# Side-chain substitutions in a nanobody against a bacterial SCP2 domain-containing protein

The starting design was a nanobody (VHH) that sat against helices and adjoining loops of a bacterial SCP2 domain-containing protein. All structures and binding effects described here came from computation, not experiment.

Target sequence: MTAVFPSDEWLKGLEEKLNSDRKYAEIAKDWEGDLVFVIEPEGNLKEQLTFYLDLWHGSCRKVEYKPSLKSYPNPTFILTASYDNITEILSGKMNPMTAMMTSKLKVKGSLGYMMRNVPTVLDFVRVAQEATEEIL

Starting binder sequence: EVQLVESGGGLVQPGGSLTLSCAASGFTVSDSFSAWYRQAPGKKRELVAGINIYGMTGYMDSVKGRFTISRDNAKNSVYLQMNSLRAEDTAVYYCAAYDGTTKKPKEYWGQGTLVTVSS

The predicted pose of the binder on its target:
Amino acid sequence: MTAVFPSDEWLKGLEEKLNSDRKYAEIAKDWEGDLVFVIEPEGNLKEQLTFYLDLWHGSCRKVEYKPSLKSYPNPTFILTASYDNITEILSGKMNPMTAMMTSKLKVKGSLGYMMRNVPTVLDFVRVAQEATEEIL
Amino acid sequence: EVQLVESGGGLVQPGGSLTLSCAASGFTVSDSFSAWYRQAPGKKRELVAGINIYGMTGYMDSVKGRFTISRDNAKNSVYLQMNSLRAEDTAVYYCAAYDGTTKKPKEYWGQGTLVTVSS
């Protein structure tokens, strides 16, 4: 199922795709860590947007659109970027690893670990791109 | 003990070139993400360039095409080649390394080397 980014439907579609994609399941099989995305307002996004994913051993155990961050006080990673930077990553115009290296995608957590896990990061982004019908 | 030592800073005219070196001891640079940062007076420290264990590189927009980050594994060193220098490149340049073997953040910093671009 594909949906318009950003939306709750998009995030649920991403969860479904992560849990059914055979390539992701193999590439991410050793990944243990939840993510909070913080998307800063820019362009078509007028207010900060957050969402949560619990990624575990090649699957996604939970997602939440616009969560109460008190529910997730110690995420493994917090990923912060402007809306325009996120949309460039989703459209394939910006490499997520380069974005992390240049702080266009800021990482709270071990940046070194992210930089060592390139195949997993890239494949997560591939699935996110495939979940995206349109970007607002 | 982990140590990063920068060298190669100095005074250079606009349009000139410098090569910065970062010699590492106590860890292997090919096993870490390495980066150059800079901080100009009164400004926040900003990431200039990075290189990961796969050899992928990234640059801030204002230095693309002018600066090149590289790694020499035999010398356990990271370099920043700076060409076409401008007055706005004047800053203290810092080498940083990020241990990625666990999810616990661990980073190391050098003491910095001053680059001054002035006529």
């Amino acid at each position: 199922m594909t949906a318009v980014f950003p939306s709750d439907e998009w995030l649920k579609g991403l969860e479904e795709k992560l849990n059914s994609d055979r390539k992701y399941a193999e590439i991410a099989k050793d990944w243990e860590g939840d993510l909070v995305f913080v998307i800063e307002p820019e362009g078509n996004l007028k207010e900060q947007l957050t969402f949560y994913l619990d990624l575990w051993h090649g699957s996604c155990r939970k997602v939440e659109y616009k969560p109460s961050l008190k529910s997730y006080p110690n995420p493994t990673f917090i990923l912060t970027a402007s809306y325009d930077n996120i949309t460039e990553i989703l459209s394939g115009k910006m490499n997520p690893m380069t974005a992390m290296m240049t702080s266009k995608l800021k990482v709270k957590g071990s940046l070194g670990y992210m930089m060592r896990n390139v195949p997993t990061v890239l494949d997560f982004v591939r699935v996110a791109q495939e979940a995206t019908e349109e970007i607002l | 003990e982990v140590q990063l030592v920068e060298s190669g800073g100095g005074l250079v005219q606009p349009g000139g070139s410098l090569t910065l070196s970062c010699a590492a001891s106590g860890f292997t640079v090919s096993d870490s993400f390495s980066a150059w940062y800079r901080q100009a007076p009164g400004k926040k420290r900003e990431l200039v360039a990075g290189i990961n264990i796969y050899g992928m590189t990234g640059y801030m927009d204002s230095v693309k095409g002018r600066f090149t980050i590289s790694r020499d594994n035999a010398k356990n060193s990271v370099y920043l080649q700076m060409n076409s220098l401008r007055a706005e490149d004047t800053a203290v340049y810092y080498c940083a390394a990020y241990d990625g073997t666990t999810k616990k953040p661990k980073e190391y910093w050098g003491q910095g080397t001053l680059v001054t671009v002035s006529s």

Numbering is sequential along each chain, not by an antibody scheme. The binder's CDR1 and CDR2 loops covered the hydrophobic target residues M97, M101, L111, M115 and V118 and hydrogen-bonded to R116. CDR3 reached target E32, G109, S110 and Y113, while framework D61 formed a salt bridge with target K104.

Each variant was compared with its parent sequence, the best design up to that point. All substitutions were in the binder.

## F33->N

In CDR1, F33 rested against target M101, L111 and M115. Asparagine was predicted to diminish binding sharply, and no reliable pose emerged. A small polar amide probably could not cover this greasy patch.

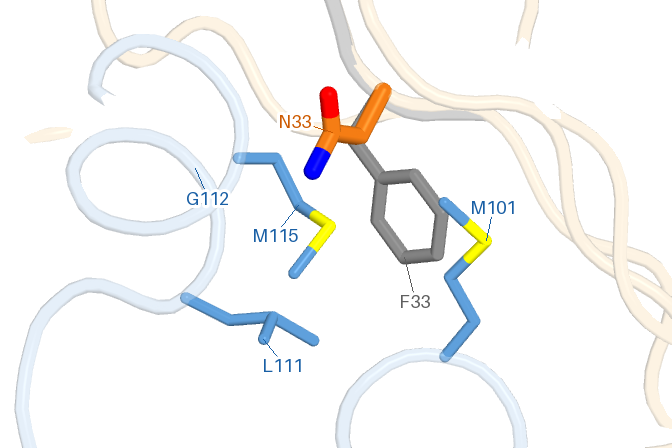
F33->N overlaid on the parent's pose near target M101, L111 and M115, with the old side chain gray, the new orange and the target blue. The close-ups each come from a single predicted structure, whose polar contacts are dashed; the text follows the consensus of the predictions, so the two can differ.

## I53->L, G58->S and G100->S

I53 leaned on target R116, G58 grazed target T98, M101 and T102, and G100 brushed target S110, G112, Y113 and R116. The variant scored far below the parent sequence and had no dependable pose. Crowding at either glycine was plausible, but no substitution could be singled out.

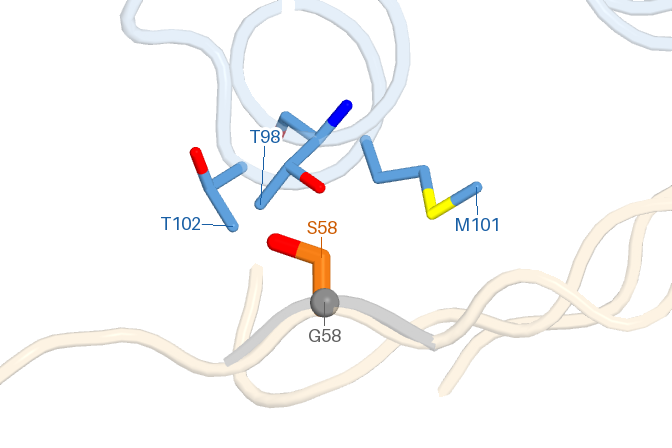
G58->S overlaid on the parent's pose near target T98, M101 and T102.

## G58->Y

This time G58, the CDR2 residue skimming target T98, M101 and T102, changed alone. The predicted effect was strongly negative. The binder could not be placed with confidence, perhaps because the helix left no room for a ring.

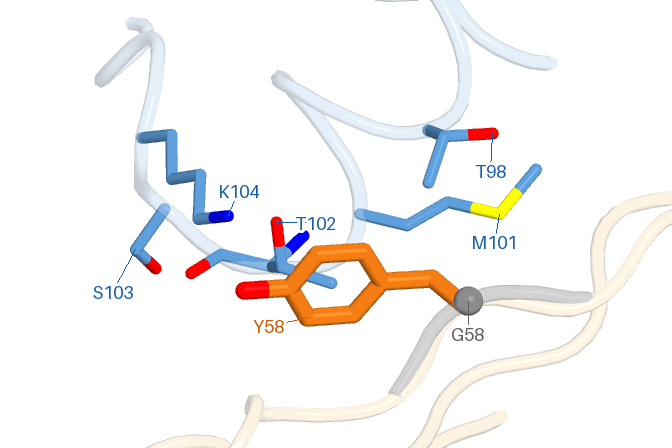
G58->Y overlaid on the parent's pose near target T98, M101 and T102.

## Y98->L

Y98 in CDR3 lay against target L111. Leucine was predicted to boost binding and was carried forward. It kept that contact, suggesting that a smaller aliphatic side chain suited this hydrophobic spot better than a bulky phenol.

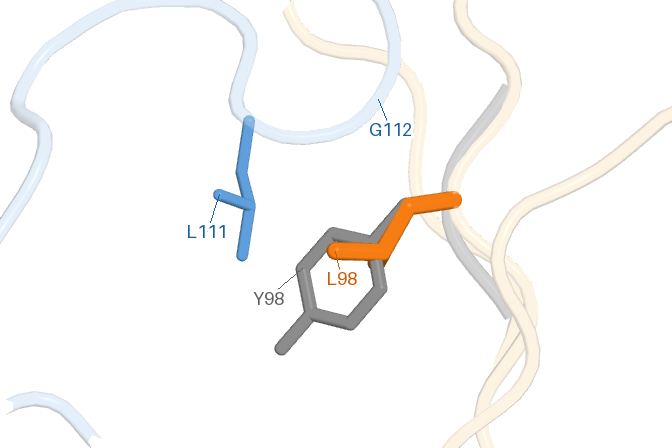
Y98->L beside target L111 and G112.

## M56->L, D99->K and P105->N

M56 touched target M97 and V118, D99 grazed target S110 and G112, and P105 rested on target G109 and S110. Together, the substitutions were expected to hurt greatly. No trustworthy pose remained to distinguish disturbed packing from the effect of reversing a charge.

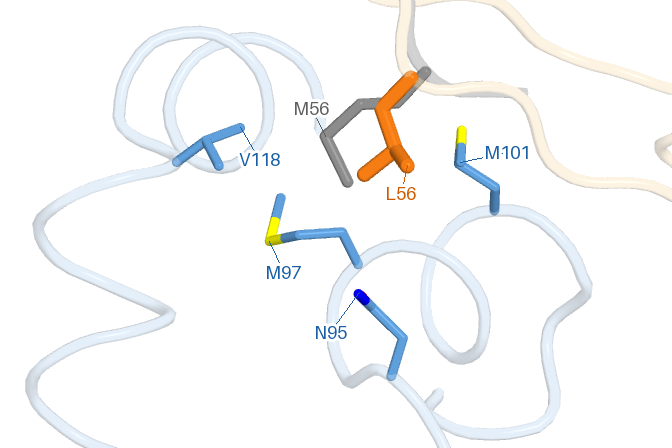
M56->L beside target M97, M101 and V118.

## F33->A, T101->R and P105->D

F33 covered target M101, L111 and M115, T101 lightly touched target R116, and P105 met target G109 and S110. By the model, this variant was far less likely to bind. A33 reached only target M115, D105 lost steady contact, and R101 put positive charge near target R116, although binder D99 gained a salt bridge and backbone hydrogen bond to that arginine. Lost aromatic packing was a likely contributor, given F33->N.

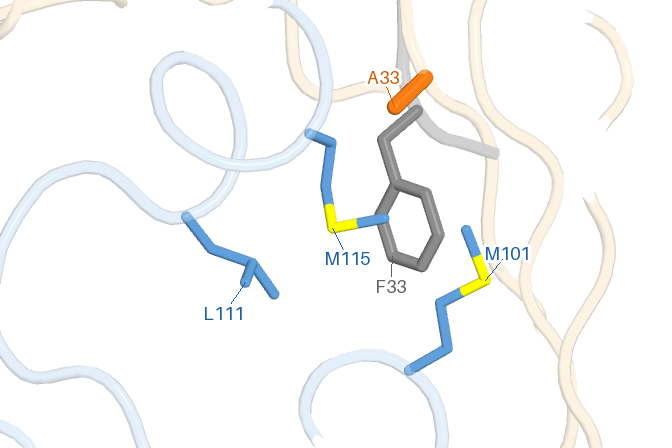
F33->A beside target M101, L111 and M115.

## G50->M

G50 in CDR2 scarcely reached target M101. Methionine scored far below the parent sequence. It packed against target M101, but binder L98 lost its contact with target L111, so the added bulk may have wedged neighboring surfaces apart.

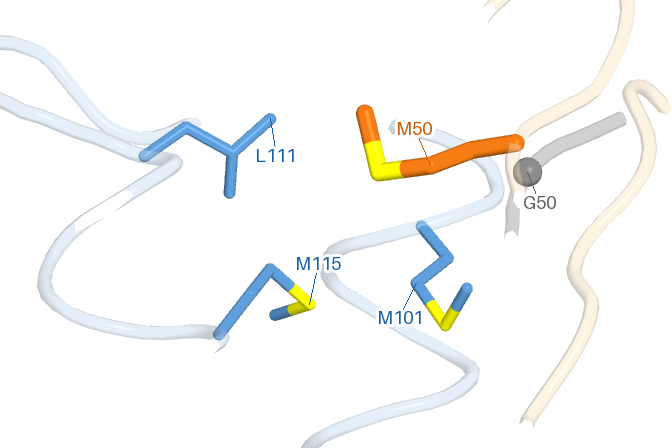
G50->M beside target M101, L111 and M115.

## N52->D

N52 in CDR2 nestled against target M101 and M115. Aspartate had a large negative predicted effect and left the pose uncertain. Since the two side chains have similar shapes, the likely cost was burying a charge against methionines.

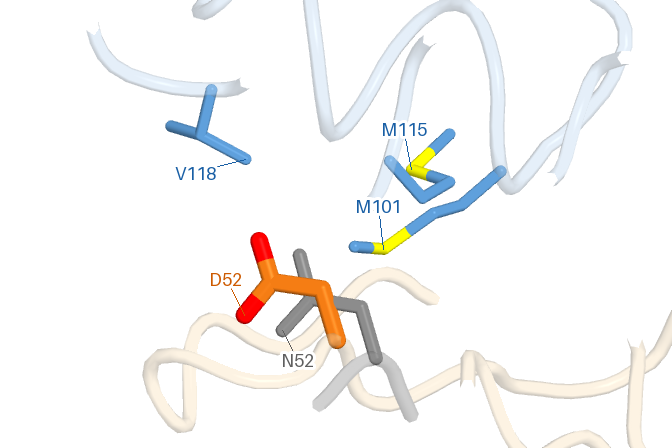
N52->D beside target M101, M115 and V118.

## P105->Y

P105 in CDR3 sat on the target loop at G109 and S110. Tyrosine was expected to hurt binding badly. Despite its size, it only brushed those residues, so compact, rigid proline probably matched the loop more closely.

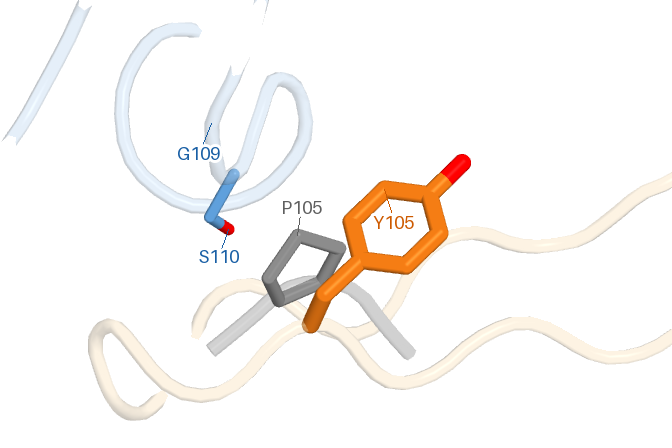
P105->Y beside target G109 and S110.

## Y54->E

Y54 in CDR2 hydrogen-bonded to the backbone of target R116 and pressed against R116 and V118. Glutamate was predicted to diminish binding greatly, with no reliable pose. A charge complementary to arginine apparently could not replace the ring's packing and the hydroxyl's hydrogen bond.

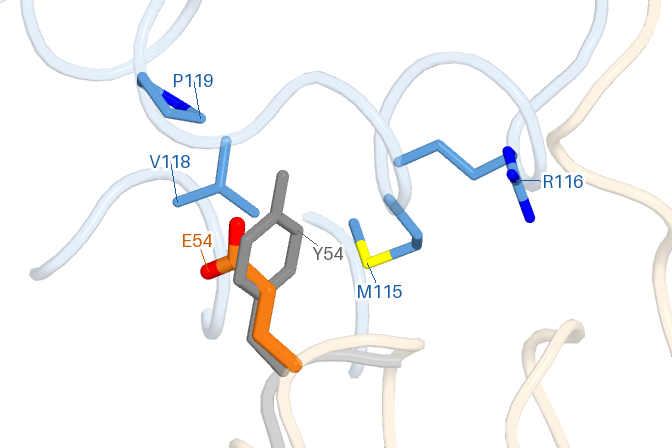
Y54->E overlaid on the parent's pose near target R116, V118 and P119.

## G100->P

G100 in CDR3 skimmed target S110, G112, Y113 and R116. With proline, the model found binding much less likely and settled on no convincing pose. The loop may have needed glycine's small size or its access to backbone angles that proline forbids.

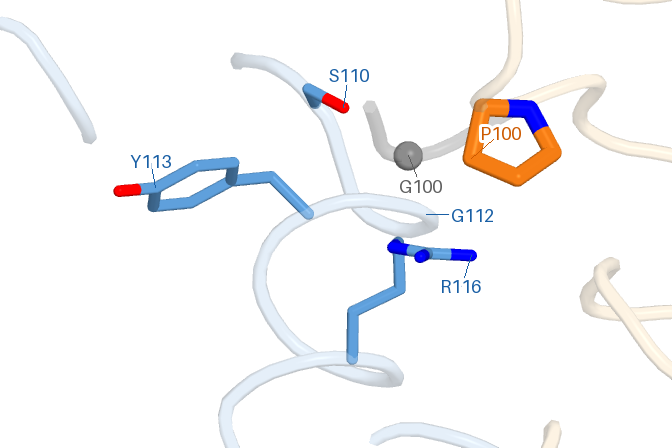
G100->P overlaid on the parent's pose near target S110, G112, Y113 and R116.

## Y54->D, T101->R and T102->G

Y54 engaged target R116 and V118, T101 grazed target R116, and binder T102 made a backbone hydrogen bond to target S110. The combined predicted effect was strongly negative, and the pose was unresolved. Losing tyrosine was a plausible cause, as with Y54->E, though the other substitutions may have contributed.

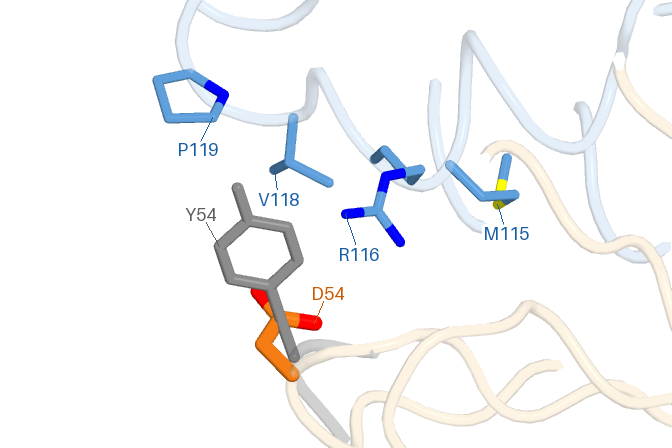
Y54->D overlaid on the parent's pose near target R116, V118 and P119.

## K103->P, P105->D and E107->D

In CDR3, K103 hydrogen-bonded to the backbone of target E32 and lay against target T76, F77 and Y113. P105 met target G109 and S110, while E107 had no lasting contact. The variant scored about level with the parent sequence, which was retained.

P103 touched target T76 and Y113, and neither new aspartate held a contact. Binder D99 gained a salt bridge and backbone hydrogen bond to target R116, while binder N52 lost target M101. Gains and losses may have cancelled.

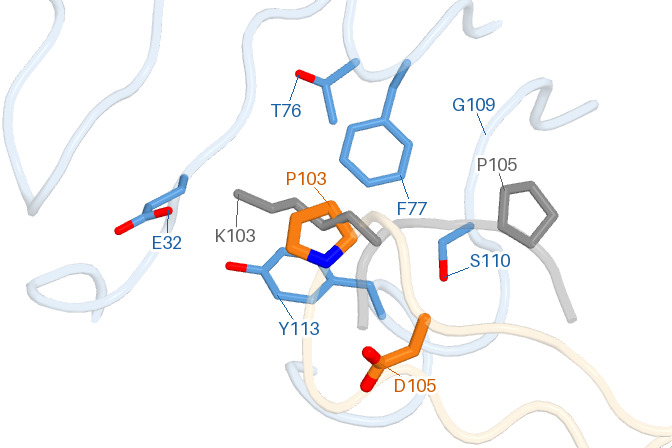
K103->P and P105->D beside target E32, T76, G109, S110 and Y113.

## D31->Q, N52->Y and D99->H

D31 made a backbone hydrogen bond to target R116, N52 touched target M101 and M115, and D99 brushed target S110 and G112. This combination was expected to hurt severely and gave no dependable pose. Crowding at position 52 or removing negative charge near target R116 could have been responsible.

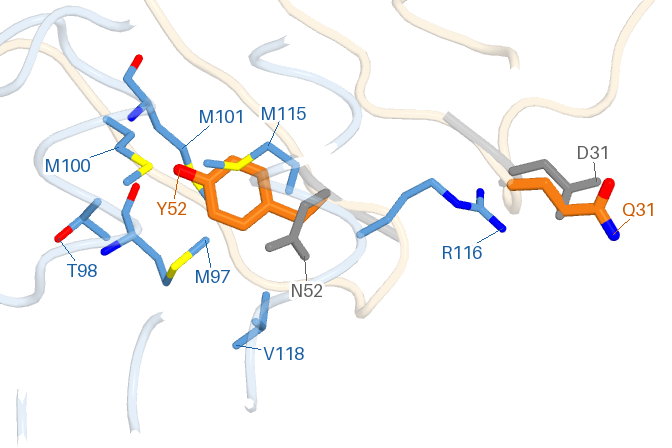
N52->Y and D31->Q overlaid on the parent's pose near target M101, M115 and R116.

## K103->P

K103, which contacted target E32, T76, F77 and Y113, now changed alone. Proline was expected to help and entered the parent sequence. It packed against target E32 and Y113, although lysine's hydrogen bond disappeared and binder N52 again lost target M101. Proline may have stiffened CDR3 in a suitable shape, a benefit that P105->D and E107->D together had apparently offset.

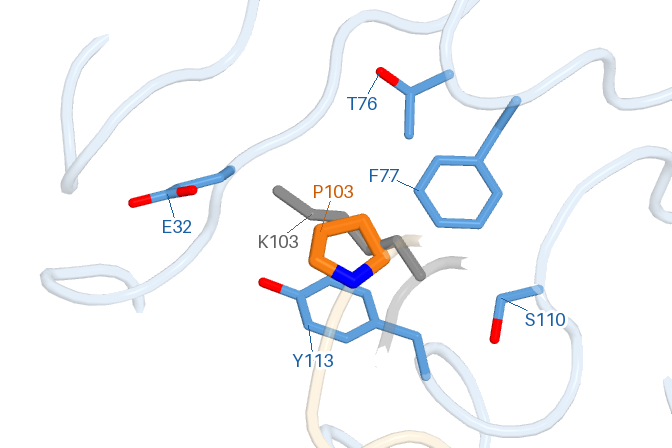
K103->P beside target E32, T76, F77 and Y113.

## S34->M, L98->M and T101->R

S34 in CDR1 had no stable target contact, L98 leaned on target L111, and T101 grazed target Y113 and R116. The variant scored above the parent sequence, and all three substitutions were kept.

M34 made no steady contact, M98 only brushed target L111 and G112, and R101 packed against target R116 despite their like charges. That target arginine gained a salt bridge with binder D31 and lost a backbone hydrogen bond with binder G100. Arginines can stack when a nearby acid tempers their repulsion, which may have happened here, but no single substitution could be credited.

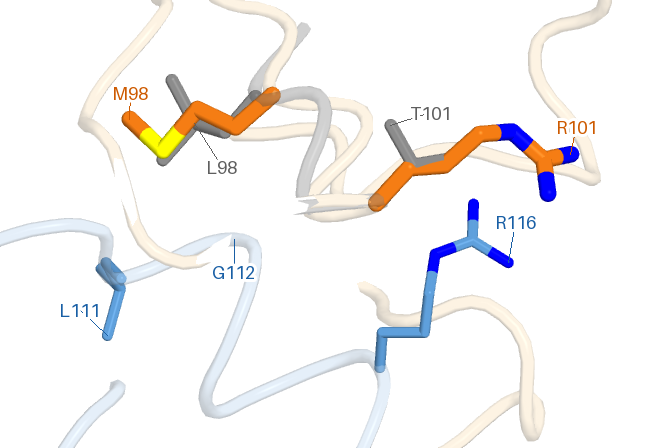
T101->R and L98->M beside target L111, G112 and R116.

## The design with S34->M, Y98->M, T101->R and K103->P

This last variant was the best overall. It scored far above the starting design, and its interface was predicted with confidence.

Final binder sequence: EVQLVESGGGLVQPGGSLTLSCAASGFTVSDSFMAWYRQAPGKKRELVAGINIYGMTGYMDSVKGRFTISRDNAKNSVYLQMNSLRAEDTAVYYCAAMDGRTPKPKEYWGQGTLVTVSS

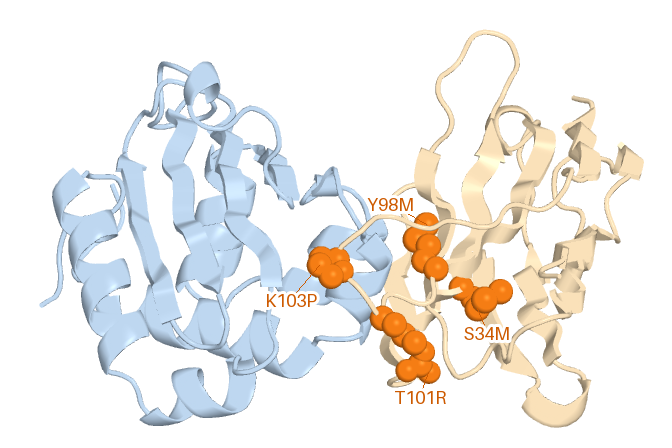
The whole final complex, with the target pale blue, the binder pale orange and side chains that differ from the start as orange spheres.

## What this target wants from a binder

The predictions favored aromatic side chains at two binder positions: F33 over target M101, L111 and M115, and Y54 against target R116, V118 and P119. Neutral N52 and hydrophobic L47 and M56 completed the cover of the methionine-rich surface. Binder D31, I53, D99 and R101 surrounded target R116, and binder D61 paired with target K104.

In CDR3, the model preferred an aliphatic residue at 98 and proline at 103 and 105. Binder M34, M98 and R101 were supported only as a group.

The predictions argued against replacing either aromatic anchor with a small or acidic residue, placing negative charge at binder position 52, or adding bulk where binder G50, G58 and G100 lay close to the target.